The target was the KaiB domain-containing protein from Agreia.

Target sequence: MTETSTPRSAELTLLVAGESSATRSARATLDTLIGDGLAEASHVRVIDILQQPDYALRYRVYFTPSLIVETSTATTTIVGDLHELDEVRSLLAAA

Starting minibinder sequence: SKLVEFVRNKIAEYSSKFPQFSEYINAEVFLYIVASGRPEDLLDVLSNLLRFERQIEKKPDRFLKVYGGDEKFFNAMLEFIRIIIKKLQ

None of these binders was made or assayed; all structures and binding effects are predictions.

Per the model, F to L at position 63 together with K to L at position 65 probably impaired recognition of the target. In helix 4, binder F63 had only grazed target V79, and K65 had no stable partner. The variant could not be placed reliably, and neither mutation could be blamed alone. The starting design remained the parent sequence.

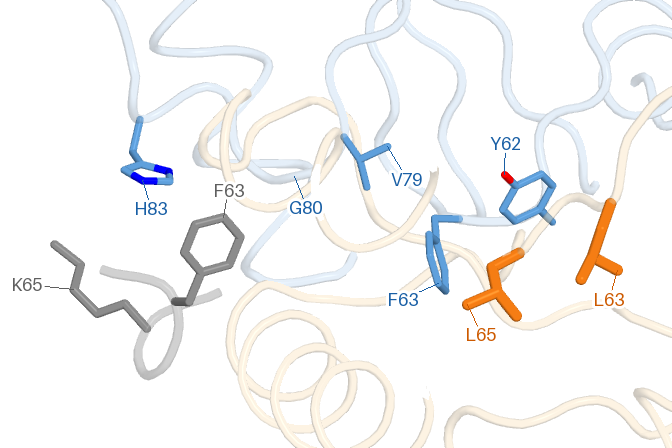
F to L at 63 and K to L at 65, overlaid on the earlier pose near target V79 and G80, with old side chains gray, new ones orange and target residues blue. In every panel, a dashed line is a polar contact in that particular model; some don't hold up in repeat predictions, and the text doesn't count them.

The binder was altered by Y to M at position 24, and its predicted grip tightened. Both residues paired their backbone with that of target T64, so this loop contact did not explain the gain. Elsewhere, binder R51 and K59 formed salt bridges with target E87 and E84, respectively, and binder F52 reached target G80. This variant became the parent sequence.

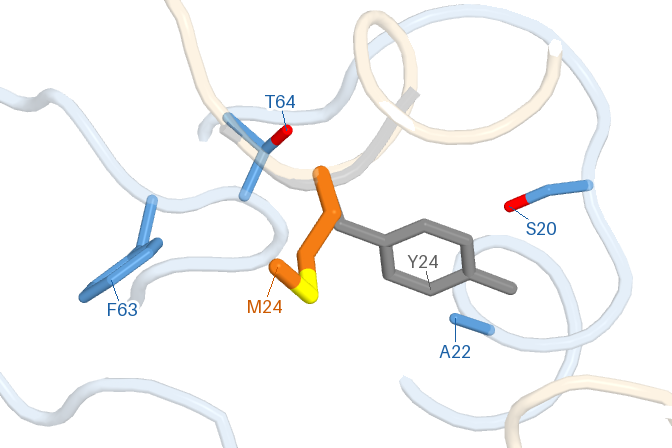
Y to M at 24, beside target F63 and T64.

With Y to F at position 67 in place, computed binding was far weaker than for the parent sequence. The helix 4 tyrosine had rested against target A22, whereas the variant had no dependable pose. Only a hydroxyl was removed, suggesting a polar role that this packing contact did not reveal. Y67 was retained.

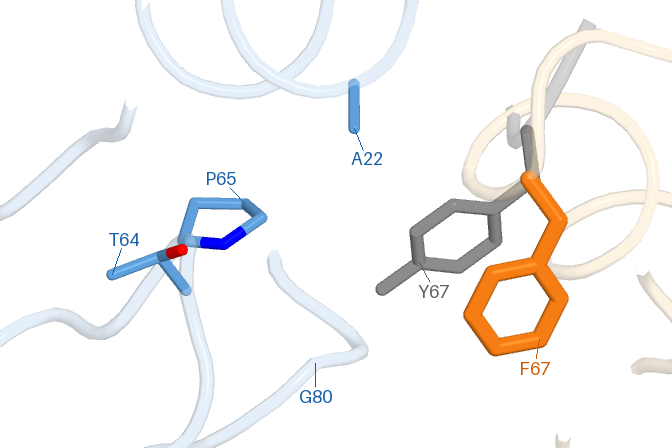
Y to F at 67, overlaid on the earlier pose near target A22, T64 and P65.

According to the model, Y to I at position 67 probably weakened recognition. Isoleucine merely brushed target S21 instead of packing against A22. Binder V29 also lost target R60 and V61, and binder F63 lost target D81, although binder E23 gained target S20. Neither nonpolar replacement seemed able to stand in for tyrosine, which stayed.

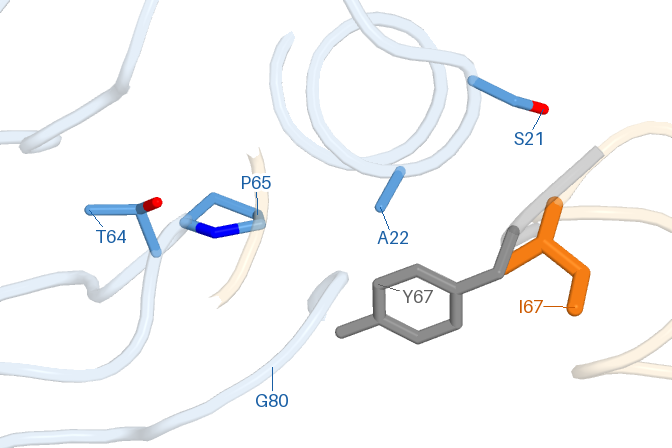
Y to I at 67, near target S21 and A22.

Mutating R to Y at position 62 kept the binder's predicted grip about as it was. In helix 4, arginine had leaned on target H83, while tyrosine only skimmed target D81. The H83 contact apparently contributed little in this background, and the parent sequence was unchanged.

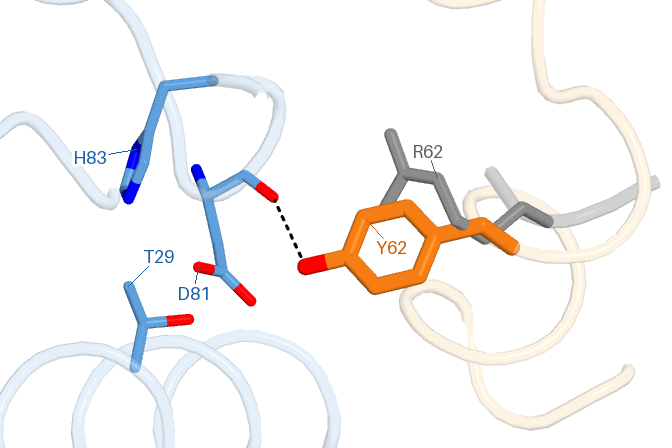
R to Y at 62, with target D81 and H83.

With Y to K at position 32, modelled binding fell far below that of the parent sequence. The helix 2 tyrosine had covered target L57, and no reliable placement emerged without it. A flexible, charged lysine was probably a poor substitute for a broad ring against leucine. The mutation was dropped.

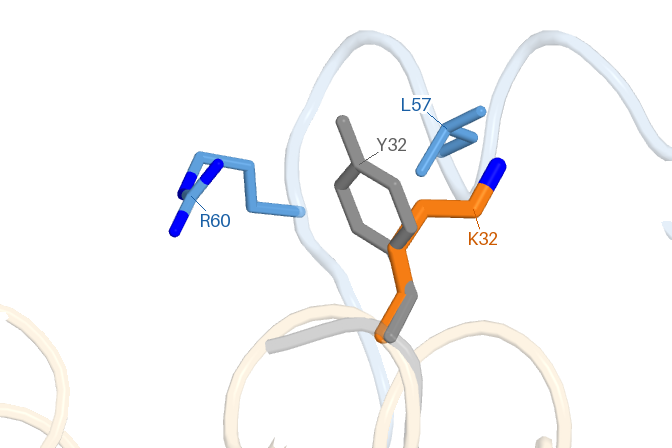
Y to K at 32, overlaid on the earlier pose by target L57 and R60.

The model indicated that L to F at position 49 probably enhanced recognition. From helix 3, leucine had reached only target F63, but phenylalanine met both Y62 and F63, plausibly filling the space against this aromatic pair more completely. Binder E23 and F63 gained contacts with target S20 and H83, while binder K59 lost its salt bridge. F49 was carried forward.

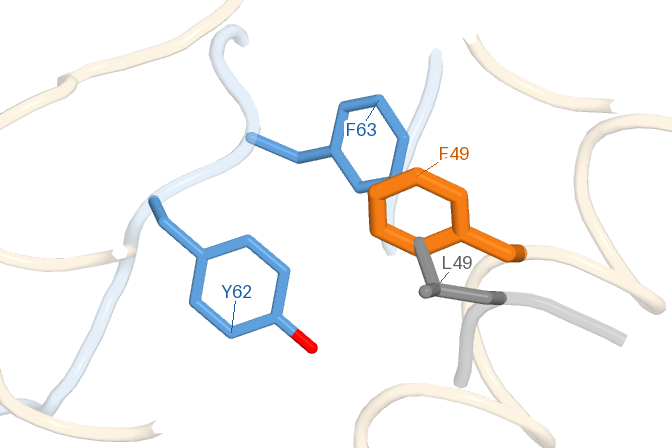
L to F at 49, against target Y62 and F63.

The binder was changed by D to L at position 41 and F to W at position 49, and its predicted grip loosened greatly. Binder D41 had formed a salt bridge with target R60; leucine found no lasting partner. Tryptophan still touched target Y62 and F63, but the binder sat in a different pose. The lost charge, the larger ring or both could have been responsible, and neither helix 3 mutation was kept.

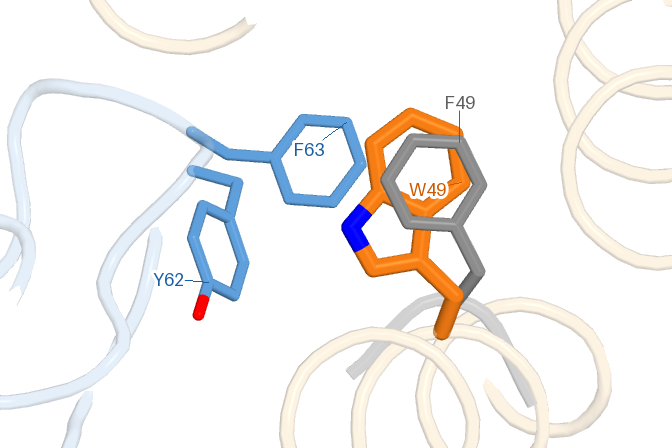
F to W at 49, near target Y62 and F63, with the old binder overlaid on the new pose.

With V to L at position 45 and R to Y at position 62 in place, expected binding was much weaker than for the parent sequence. Residue 45, in helix 3, still met target Y62. Binder residue 62 traded a salt bridge with target D81 for hydrogen bonds to the backbone of target V79, D81 and L82, along with wider packing, and the pose shifted. Since the tyrosine had been neutral earlier, crowding by leucine was a plausible cause, though the background had since changed. Both mutations were discarded.

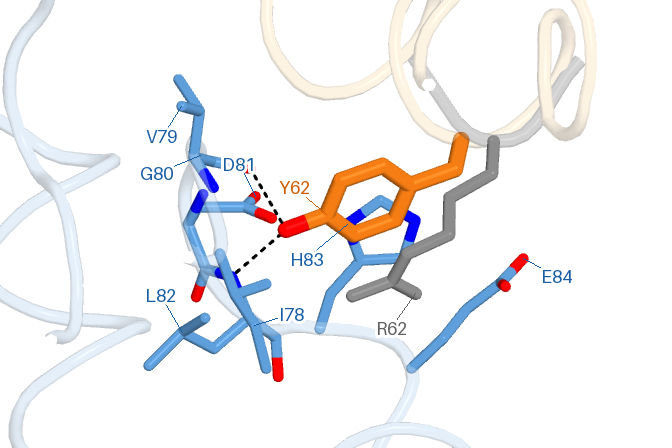
R to Y at 62, along target V79 to E84, with the old binder overlaid on the new pose.

Per the model, I to F at position 33 plus N to K at position 48 probably improved recognition. In helix 2, phenylalanine kept the contacts with target R60 and Y62 and extended to L57. In helix 3, asparagine had hydrogen-bonded to target Y62; lysine lay against that ring and bonded to the backbone of target R60. Binder D44 now bonded to target Y62, and binder Y67 to the backbone of target T64. Credit could not be divided, and both mutations entered the parent sequence.

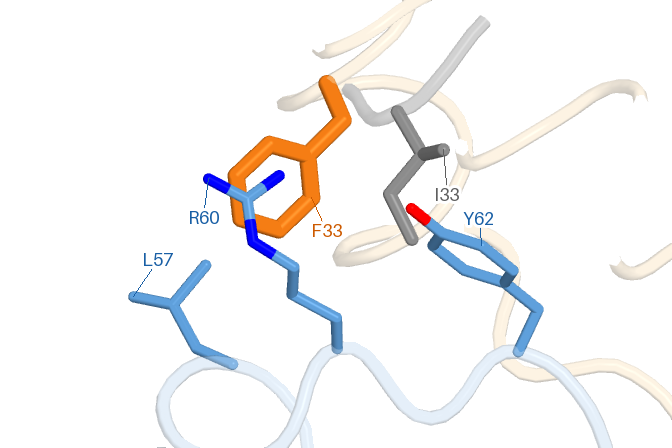
I to F at 33, with target L57, R60 and Y62.

The binder was altered by V to R at position 45, which sharply loosened its computed hold. Valine had sat against target Y62, and the variant gave no trustworthy pose. As with leucine, a larger residue may have lacked room, and arginine also brought a charge to a packed site. V45 stayed.

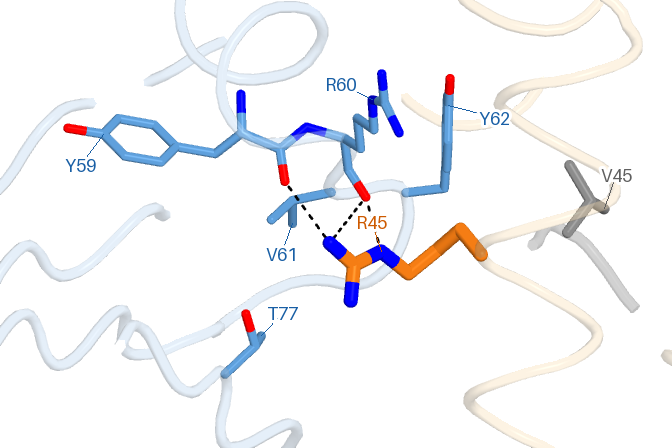
V to R at 45, near target R60, V61 and Y62.

With V to R at position 29, predicted binding was weaker than for the parent sequence. This helix 2 residue still touched target A56 and L57 but lost Y62. The long, charged side chain probably fitted poorly where valine had tucked in, and it was not adopted.

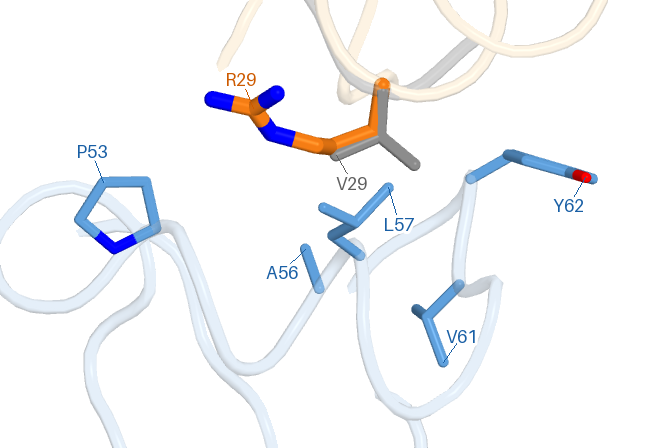
V to R at 29, among target A56, L57 and Y62.

In the model, N to Y at position 26 probably impaired recognition severely. The loop asparagine had packed against target I49 and Y62 and made a backbone-to-backbone hydrogen bond with Y62. The variant could not be positioned with confidence, perhaps because a bulky ring obstructed that close approach. N26 was retained.

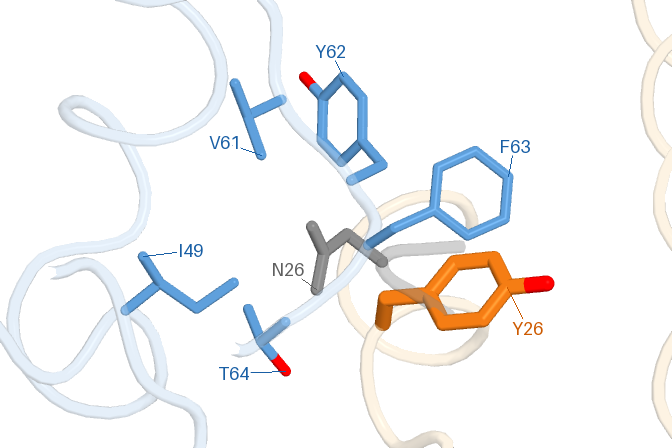
N to Y at 26, beside target I49 and Y62.

Changing F to Y at position 33 left the binder's expected grip much the same. The ring still contacted target L57, R60 and Y62, and tyrosine added a hydrogen bond to the L57 backbone. That bond may only have repaid the cost of taking a hydroxyl out of water. The parent sequence kept F33.

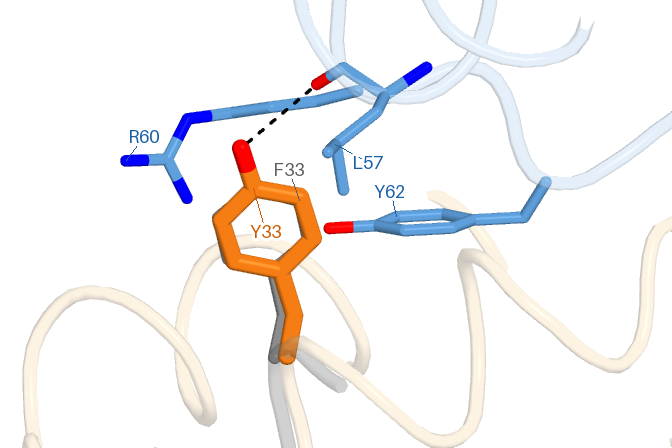
F to Y at 33, with target L57, R60 and Y62.

With I to V at position 25 in place, modelled binding was weaker than for the parent sequence. Both loop residues touched target F63, but valine, a carbon smaller, presumably covered it less well. Elsewhere, binder R62 lost its salt bridge to target D81, while binder R51 gained a hydrogen bond to the backbone of target T77. I25 stayed.

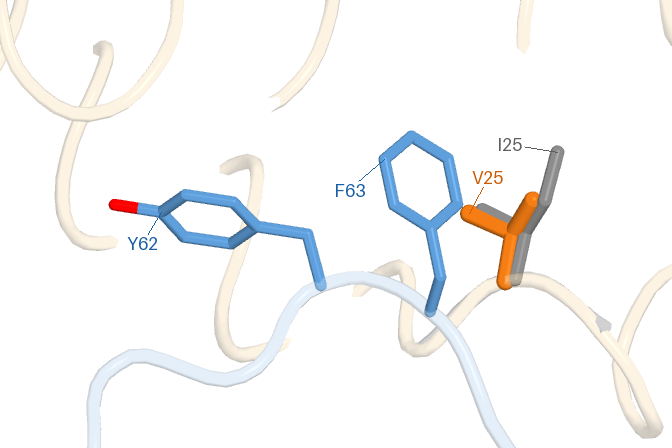
I to V at 25, near target Y62 and F63.

Per the model, V to A at position 29 probably enhanced recognition. Alanine gave up target L57 but kept A56 and Y62, and binder F63 gained target G80 and D81. Those gains had also appeared with arginine at 29, so a small side chain that preserved the Y62 contact was the likelier explanation. The mutation was kept.

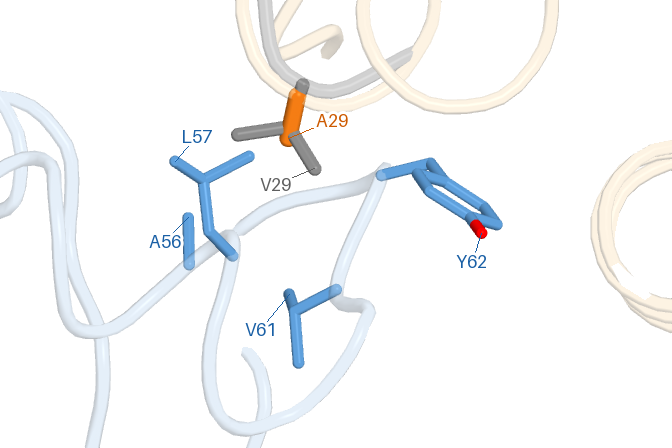
V to A at 29, among target A56, L57 and Y62.

This last variant was the best overall, with a confidently modelled interface and far better predicted binding than the start. It carried M24, A29, F33, K48 and F49.

Final sequence: SKLVEFVRNKIAEYSSKFPQFSEMINAEAFLYFVASGRPEDLLDVLSKFLRFERQIEKKPDRFLKVYGGDEKFFNAMLEFIRIIIKKLQ

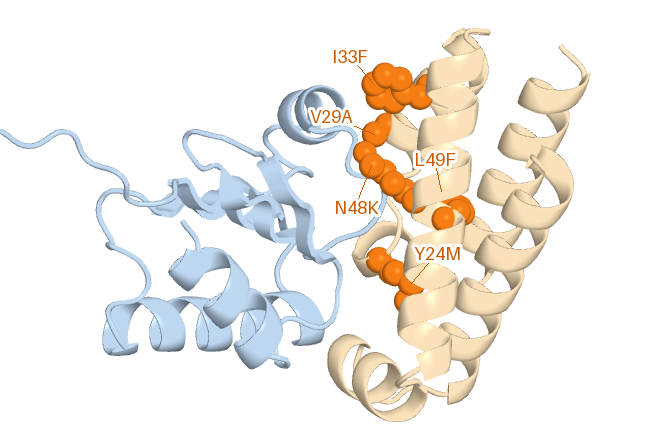
The final complex, with the target pale blue, the binder pale orange and side chains that differ from the start as orange spheres.

Overall, the predictions favored a binder that enclosed target Y62 and F63 with well-sized side chains: aromatic rings at binder positions 33 and 49, isoleucine at 25, compact valine at 45 and small alanine at 29. Binder M24 and N26 paired their backbones with target T64 and Y62, while tyrosines were preferred at binder positions 32 and 67, against target L57 and A22. The best model also had polar links from binder D41 and K48 to target R60, and from binder D44 to target Y62, though their separate contributions were not isolated. The predictions disfavored bulk at 26, arginine at 29 or 45, lysine at 32, a shorter side chain at 25 and nonpolar replacements at 67. Added hydrogen bonds alone did not ensure better predicted binding.